# Reshaping a minibinder's interface with thioredoxin

The target was bacterial thioredoxin: MMSTFIETEDTKFAENIKKDTGLALVLFKSEWCPSCKRLWPVAEKISNDYKNKVNFFWTDASKNLKIATEYGVLAIPTLILFKGGIEKARNIGYLTENDLRAFIDKNA

The starting design was a helical minibinder of 93 residues: SEADKRRRRRLVRILERAAEELEEALDQGDLDEAAEALSRYIFTHAELAEALAQAMDEDEEVREDARRLARRLARIARRMRRLVRRLRRQLRQ

The two are predicted to dock like this:
């Protein structure tokens, strides 16, 4: 199963997220974050299940501080769902598979 | 353990210092230093959040200590949210 997550960064965010007219889910994480490591396989599975409905992105919040500052991301992992480039919902912290599905379904 | 307790307290102090450093950097208009402080906060917050979650699986004394630190963390987080709004404004100038 291949991951459908695409890395975004400070210089690519506007093109990746702001110009998208559909749904985009952005995972804010970092390499040394244990709960991010636990979330990643859950997020990968969900990304494949939703690949035709949601575009999935990730970014390192400690290295992409313009995005982190713009959206006030102070904790990782954080998931933000965008619709048409506008933030619709966010979740801070770890989510189970069922909770992540509910998060997307409720806000899509 | 006592080592885990000392580590959680140290992580809280690091977060408090990161907030102080961010505020000082913003007062001086030093955006590079502000970025460094914010990065340290985000990384250290992740470590503390994990340590507090692990503490909640322990005995009542450990859980109560973790709750006290979580309340301190909440105060630091409120300060950080205000400081990030300042940083956002400076980045937009």
């Amino acid at each position: 199963m291949m991951s459908t997550f695409i890395e975004t960064e400070d210089t690519k965010f506007a093109e990746n997220i702001k110009k998208d007219t559909g749904l985009a889910l952005v995972l804010f994480k970092s390499e040394w974050c244990p709960s991010c490591k636990r979330l990643w396989p859950v997020a990968e599975k969900i990304s494949n299940d939703y690949k035709n409905k949601v575009n999935f992105f990730w970014t390192d919040a400690s290295k992409n501080l313009k995005i982190a500052t713009e959206y006030g991301v102070l904790a990782i992992p954080t998931l933000i769902l965008f619709k048409g480039g506008i933030e619709k919902a966010r979740n801070i912290g770890y989510l189970t598979e069922n909770d992540l599905r509910a998060f997307i379904d409720k806000n899509a | 353990s006592e080592a885990d307790k000392r580590r959680r307290r140290r992580l809280v102090r690091i977060l408090e210092r990161a907030a102080e450093e961010l505020e000082e950097a913003l007062d001086q208009g030093d955006l590079d230093e502000a970025a460094e402080a914010l990065s340290r906060y985000i990384f250290t917050h992740a470590e503390l959040a994990e340590a507090l979650a692990q503490a909640m699986d322990e005995d009542e004394e450990v859980r109560e200590d973790a709750r006290r630190l979580a309340r301190r963390l909440a105060r630091i987080a409120r300060r950080m949210r205000r400081l990030v709004r300042r940083l956002r404004r400076q980045l937009r100038q």

The site on thioredoxin combined exposed loops with parts of the neighboring helices. On one side lay Trp32, Cys33 and Pro34, with Ser30 and Arg38 nearby. The middle was formed by Ala61, Ser62 and a largely hydrophobic loop running from Gly72 to Ile76. On the other side, a helix presented Leu65, Thr69 and Glu70.

The binder's second helix lay across this surface, with Ile42 near the center, while its third helix ran past the target's Leu74, Thr69 and Glu70. All structures here were computed, so every effect on binding is a prediction rather than a measurement. Each mutant was built on the best design so far and compared with it.

## 1. A46R and L87I

The predicted grip of the A46R/L87I mutant on the target loosened sharply. The binder's Ala46, in the second helix, had nestled against target Cys33 and Ile76, and its Leu87, in the third, had rested on target Thr69.

The mutant could not be placed reliably on thioredoxin, so there were no new contacts to inspect. A long, charged arginine plausibly did not fit where a methyl group had sat, although L87I may have contributed. The starting design was retained.

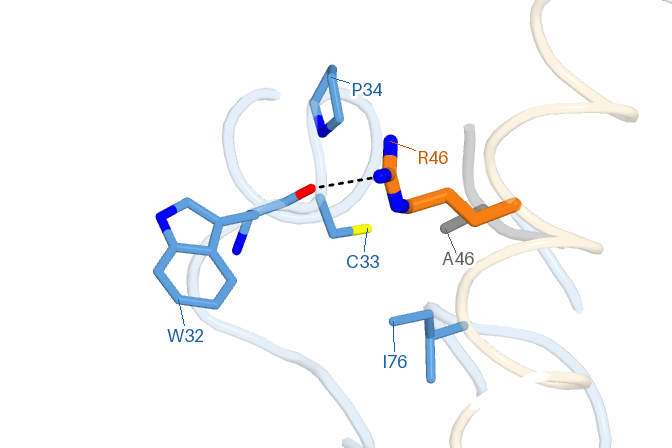
A46R beside target Trp32, Cys33, Pro34 and Ile76, with the old side chain in gray, the new one in orange and target residues in blue. Here and below, any dashes link polar atoms that lie close in one sampled model; the text counts only contacts that most of the models share.

## 2. L15A and E58G

Together, L15A and E58G weakened predicted binding. Neither binder position, 15 in the first helix or 58 in a loop, held a steady contact with thioredoxin before or after. Elsewhere, binder Ile42 lost touch with target Ala61.

Trimming a leucine can loosen the packing between helices, and glycine makes a loop more flexible, so the cost may have come indirectly through the binder's fold. Both substitutions were dropped.

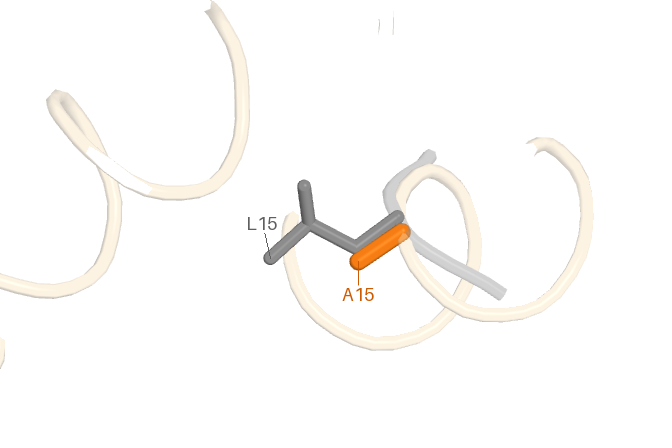
L15A on the binder, with no target residue near enough to draw.

## 3. A77Q and R81A

When introduced into the binder's third helix, A77Q and R81A had essentially no effect on modeled binding. Both original side chains had only grazed target Leu74. The longer Gln77 settled against it, while Ala81 remained at its fringe. The added contact brought no evident net benefit, and the pair was not kept.

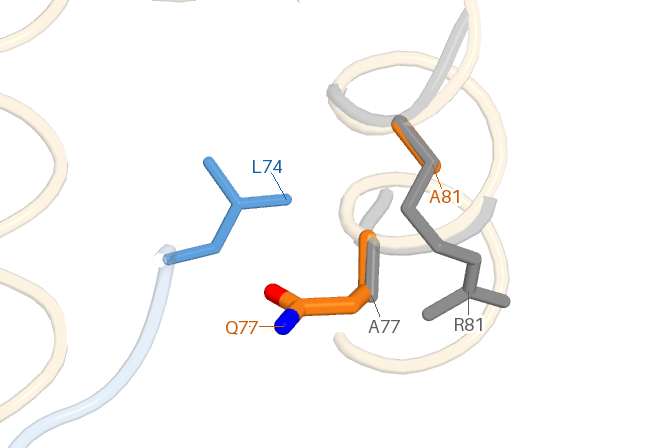
A77Q and R81A around target Leu74.

## 4. L38M and I42L

The computed grip of the L38M/I42L mutant neither tightened nor loosened appreciably. In the binder's second helix, Met38 kept the leucine's contact with target Leu65 and also reached Leu74. Binder Leu42 still met target Ala61 and Leu74, but exchanged Ile76 for Ala75.

Nearby, binder Ser39 lost its hydrogen bond to the backbone of target Ser62, and binder Ala46 came away from target Cys33 and Ile76. Reshaping these hydrophobic side chains seemed to trade some contacts for others, and the starting design stayed in place.

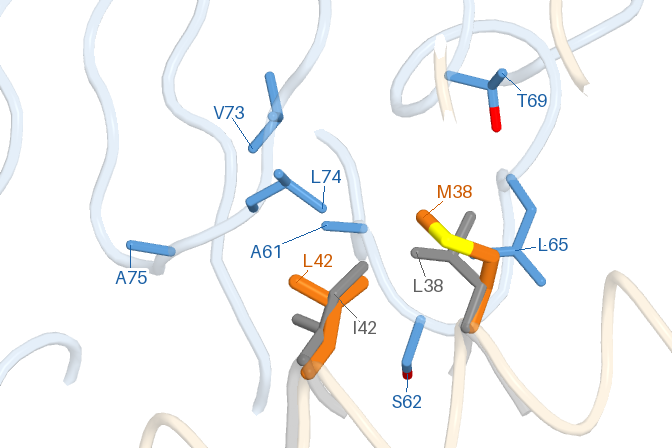
L38M and I42L among target residues including Ala61, Leu65, Leu74 and Ala75.

## 5. A18L

A18L left predicted binding about the same. This position in the binder's first helix had no lasting contact with thioredoxin as either alanine or leucine, so the extra hydrophobic bulk added nothing to the interface. Binder Ala46 slipped off target Cys33, apparently at little cost. The substitution was set aside.

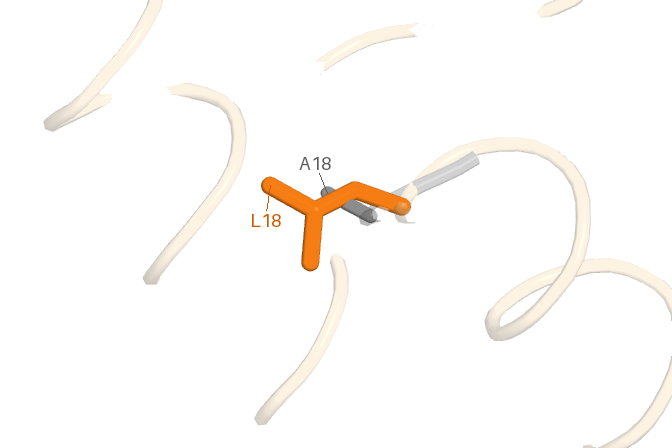
A18L on the binder, too far from the target for any of its residues to appear.

## 6. F43N

When introduced into this binder, F43N greatly improved predicted binding. Phe43, in the second helix, had leaned on target Trp32. Asn43 preserved that contact and added hydrogen bonds to target Ser30 and Ser62. Binder Ile42 also gained contact with Ser62, and binder Arg88 formed a hydrogen bond to the backbone of target Thr69.

An aromatic ring looks like a natural partner for tryptophan, but this tryptophan had serines beside it. The small amide probably suited the spot because it could engage those polar neighbors as well. The F43N mutant became the best design so far.

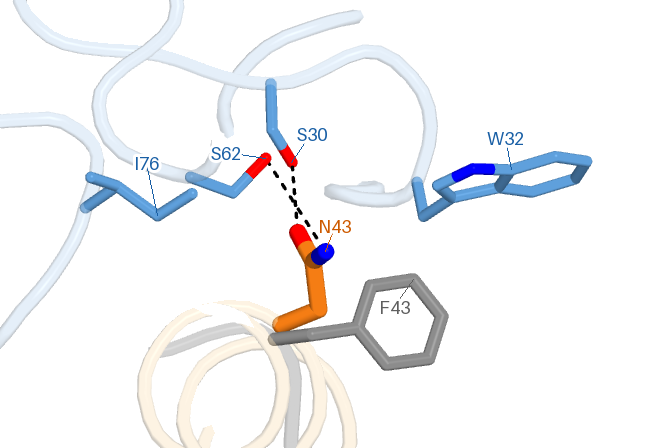
F43N with target Ser30, Trp32, Ser62 and Ile76.

## 7. V62A

The modeled grip of the V62A mutant was much like that of the F43N design. Binder position 62, in the third helix, made no steady contact with thioredoxin with either side chain, which fit the lack of effect. Valine was retained.

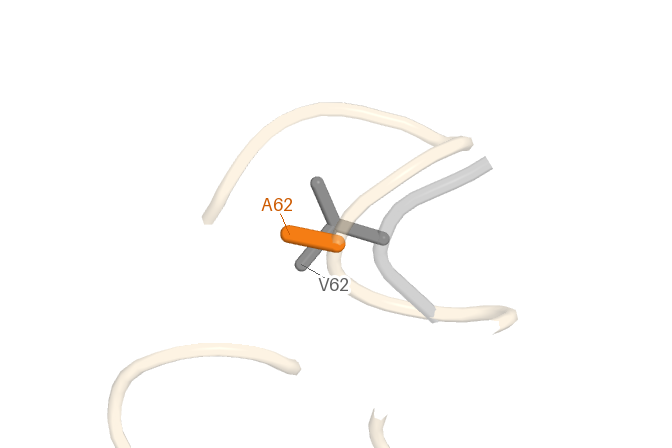
V62A on the binder, with no target residue in drawing range.

## 8. A77Q

A77Q, this time without R81A and in the presence of Asn43, left computed binding essentially unchanged. Binder Ala77 had no stable partner on the target in this design, and glutamine only brushed target Leu74. The position seemed too peripheral for a longer side chain to gain much, and the substitution was not carried forward.

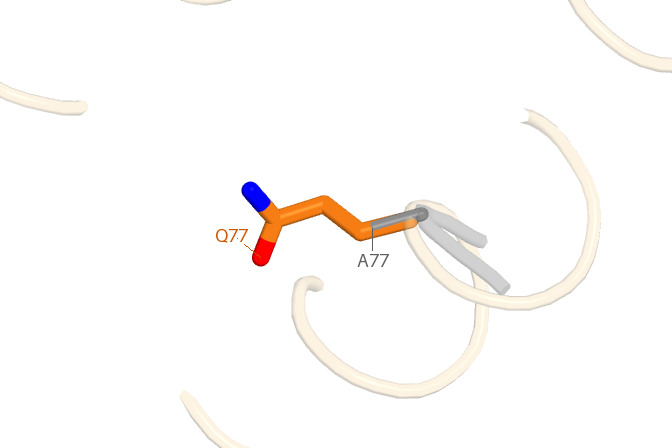
A77Q on the binder, with no target residue close enough to be shown.

## 9. V84R

Placed in the binder's third helix, V84R had little effect on predicted binding. Val84 had sat against target Thr69 and Leu74. Arginine kept both contacts, reached target Gly72 and donated a hydrogen bond to the backbone of Thr69.

Meanwhile, binder Arg88 gave up its own bond to that backbone and formed a salt bridge with target Glu70, and binder Met80 lost target Leu74. Arginine's hydrocarbon stem could apparently stand in for valine, with the surrounding gains and losses roughly canceling. Val84 stayed.

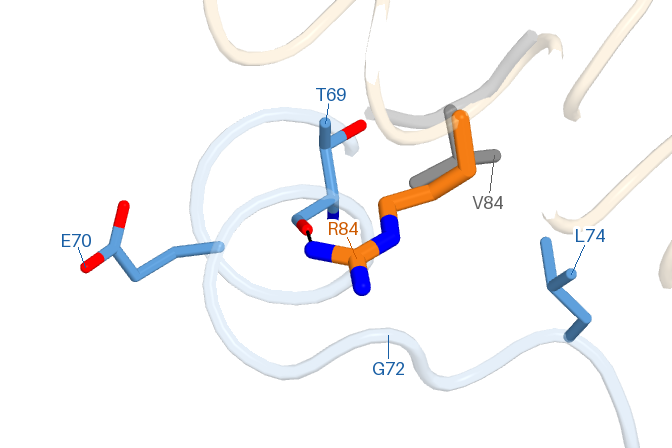
V84R next to target Thr69, Glu70, Gly72 and Leu74.

## 10. N43G

The predicted grip of the N43G mutant loosened dramatically. With no side chain at binder position 43, the hydrogen bonds to target Ser30 and Ser62 vanished, as did the contact with Trp32. Binder Ile42 also lost target Ser62, although binder Ser39 picked up target Leu65.

This supported the idea that the earlier gain came from what asparagine supplied, beyond the mere removal of a bulky ring. Glycine's tendency to destabilize helices may have added to the loss. Asn43 was kept.

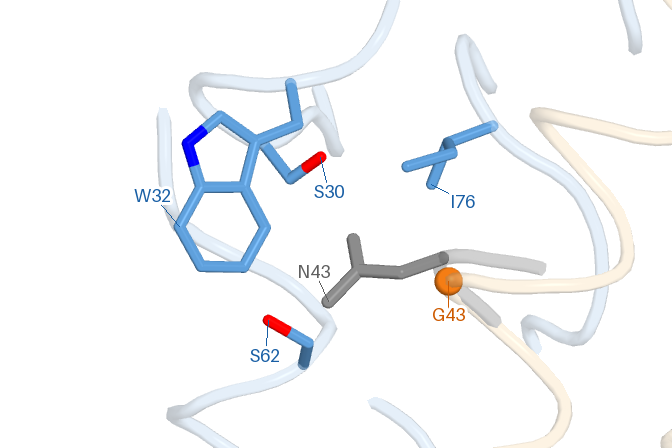
N43G opposite target Ser30, Trp32, Ser62 and Ile76.

## 11. I42V

I42V weakened modeled binding. Binder Ile42 had spanned the middle of the site, touching target Ala61 and Ser62 on one loop and Leu74 and Ile76 on another. Valine, one carbon smaller, held only Leu74 and Ile76. That extra reach probably let isoleucine bridge the loops, and it remained in the design.

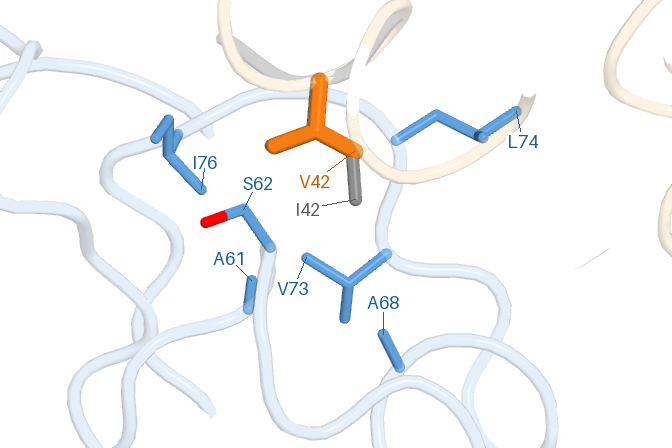
I42V amid target residues including Ala61, Ser62, Leu74 and Ile76.

## 12. E50K and L87M

When introduced together, E50K and L87M severely impaired predicted binding. Glu50, in the binder's second helix, had rested on target Pro34 and formed a salt bridge with target Arg38. Lysine kept the proline contact but lost the bridge. Binder Met87 touched target Thr69, as leucine had. Elsewhere, binder Ile42 lost target Ala61, and binder Arg88 lost its hydrogen bond to the Thr69 backbone.

Putting a positive charge near the target's arginine was the likeliest cause, though neither substitution was tested alone. Both were discarded.

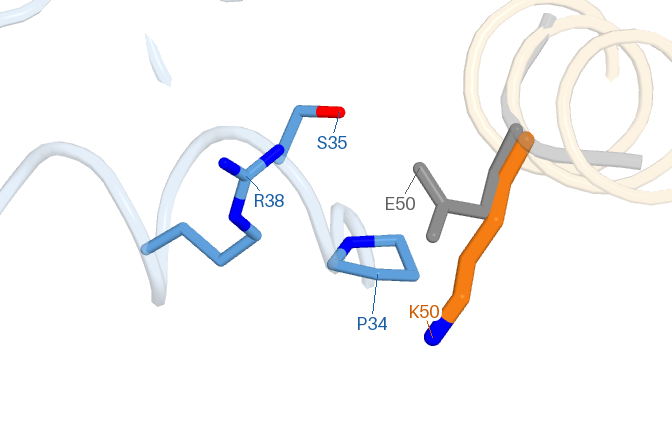
E50K near target Pro34, Ser35 and Arg38.

## 13. R88K

The computed grip of the R88K mutant hardly shifted. Arg88, in the binder's third helix, had lain against target Thr69 and Glu70 and hydrogen-bonded to the backbone of Thr69. Lysine let go of Thr69 but stayed on Glu70 and bonded to its backbone instead. Either long, positive side chain seemed to suit this patch of carbonyl oxygens and acidic charge. Arginine was retained.

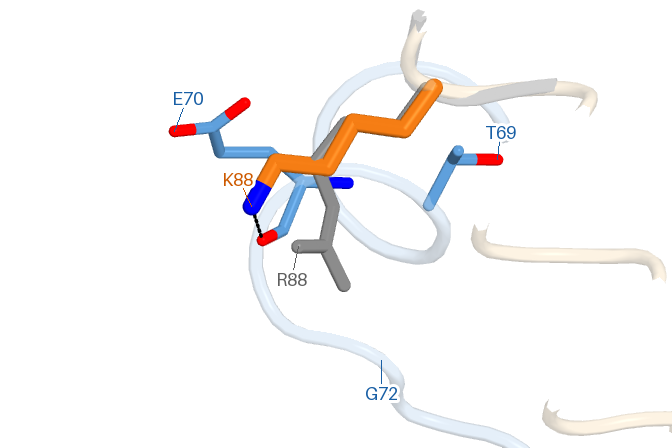
R88K alongside target Thr69, Glu70 and Gly72.

## 14. A35M and E47Q

A35M and E47Q, both in the binder's second helix, strengthened predicted binding. Met35 lay on target Leu65, as alanine had, while Gln47 lightly touched target Trp32, where glutamate had made no steady contact. Binder Ser39 also gained contact with Leu65, and binder Ile42 lost target Ser62.

Methionine may have covered the hydrophobic leucine more fully, and a neutral amide may have been easier than a charge to accommodate beside tryptophan. Their contributions could not be separated. Both joined F43N in the new best design so far.

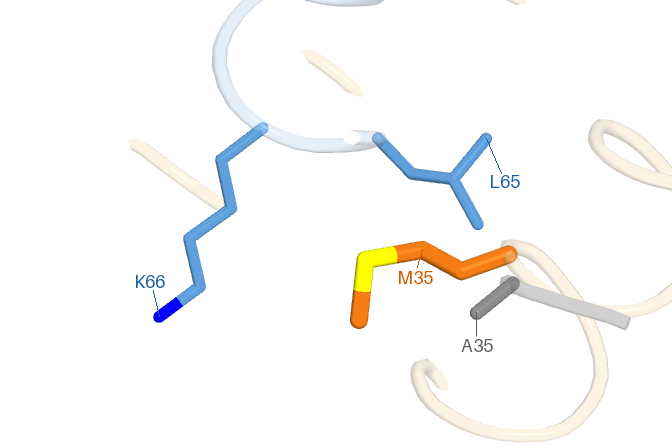
A35M beside target Leu65 and Lys66.

## 15. L38R

When introduced into this updated binder, L38R strongly impaired modeled binding. Binder Leu38 had made a hydrophobic contact with target Leu65. The arginine left that residue, lay against target Ala68, and hydrogen-bonded to Thr69 and the backbones of Ala68 and Val73. Binder Ile42 gained contacts with target Ser62 and Val73.

The richer set of contacts did not explain the result. Possibly the new hydrogen bonds could not repay the cost of stripping water from a charged group and giving up the Leu65 contact. Leucine stayed.

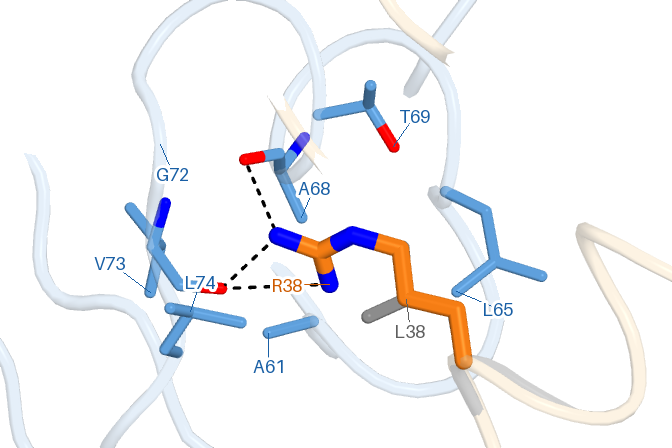
L38R among target residues including Leu65, Ala68, Thr69 and Val73.

## 16. N43D

The predicted grip of the N43D mutant was neither clearly tighter nor looser. Binder Asp43 reproduced asparagine's hydrogen bonds to target Ser30 and Ser62 and its contact with Trp32. The two side chains are similar in shape and both accept hydrogen bonds, which suggested that these features mattered more here than charge. The design kept Asn43.

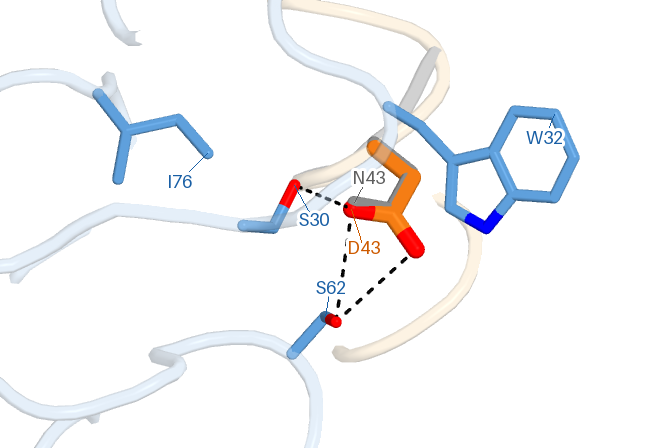
N43D facing target Ser30, Trp32, Ser62 and Ile76.

## 17. L38Y and I42V

L38Y with I42V left computed binding roughly unchanged. Binder Tyr38 held on to target Leu65, spread over Ala68, Thr69, Val73 and Leu74, and hydrogen-bonded to the backbones of Ala68 and Val73. Binder Val42 kept only target Ile76, losing Ala61 and Leu74, and binder Val84 also lost Leu74.

Since I42V alone had been costly in an earlier design, tyrosine may have compensated for it. It reached the same stretch of backbone as arginine had, but carried no charge and preserved the Leu65 contact. With no net gain, the pair was not adopted.

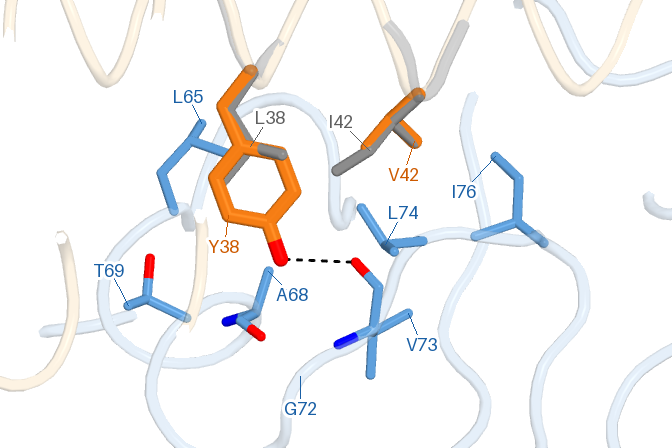
L38Y and I42V with target residues including Leu65, Ala68, Val73, Leu74 and Ile76.

## 18. L87Q and R88E

When introduced into the binder's third helix, L87Q and R88E greatly impaired predicted binding. Leu87 had covered target Thr69, while Arg88 had touched target Thr69 and Glu70 and, in this design, bonded to the Glu70 backbone. Neither replacement held a steady contact.

The changes spread across the interface. Binder Ser39, Glu50 and Met80 lost their packing against target Ser62, Pro34 and Leu74, respectively, while binder Ile42, Glu50 and Leu73 found target Ser62, Ser35 and Leu74. Lost hydrophobic contact and repulsion between the new glutamate and target Glu70 could both have shifted the binder. The pair was rejected.

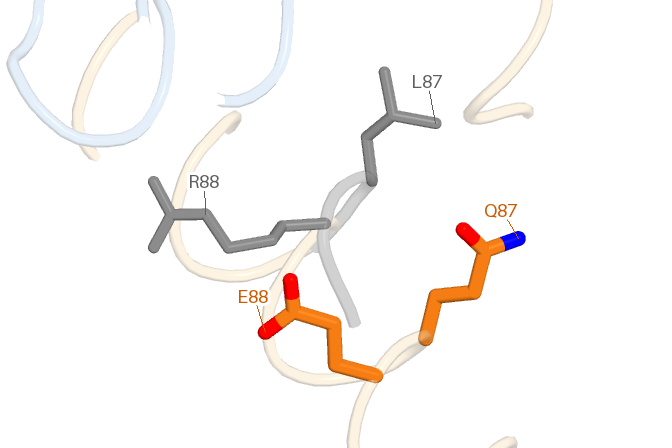
L87Q and R88E, with the old binder overlaid on the new pose and no target residue near enough to draw.

## The final design

The best design overall carried A35M, F43N and E47Q, and was predicted to bind far better than the starting design.

Its sequence was: SEADKRRRRRLVRILERAAEELEEALDQGDLDEAMEALSRYINTHAQLAEALAQAMDEDEEVREDARRLARRLARIARRMRRLVRRLRRQLRQ

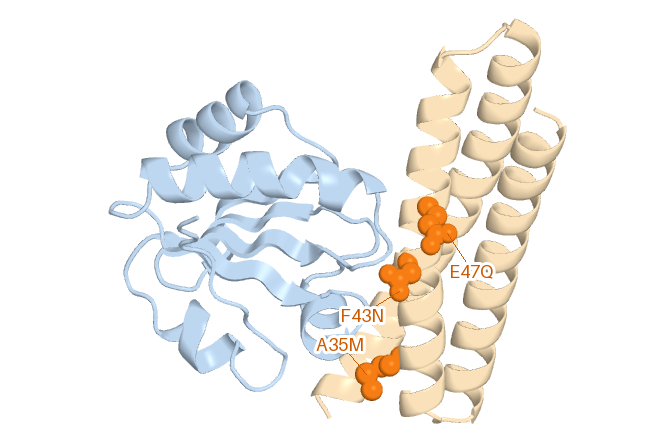
The final complex, with thioredoxin in pale blue, the binder in pale orange and the side chains changed by A35M, F43N and E47Q as orange spheres.

## What this thioredoxin wants from a binder

The predictions most clearly favored a compact hydrogen-bonding side chain at binder position 43, either asparagine or aspartate, that could engage target Ser30 and Ser62 while touching Trp32. Phenylalanine and glycine both fared far worse.

Around that polar anchor, they favored well-fitted hydrophobic contacts: isoleucine at binder position 42 to span target Ala61, Leu74 and Ile76, an uncharged residue such as leucine at 38 against target Leu65, and probably a small one at 46 beside target Cys33. Binder Met35 and Gln47 helped as a pair. Toward the edges, the preferred designs had binder Glu50 opposite target Arg38, binder Leu87 on target Thr69, and arginine or lysine at binder position 88 near target Glu70, although the evidence there came mostly from paired substitutions.

The changes to avoid were arginine at binder position 38, an uncompensated shortening of Ile42 and, more tentatively, bulk at 46, charge reversals at 50 or 88, and substitutions that might loosen the fold. Extra contacts alone did not guarantee better predicted binding, and new hydrogen bonds seemed to pay off best when the packing around them survived.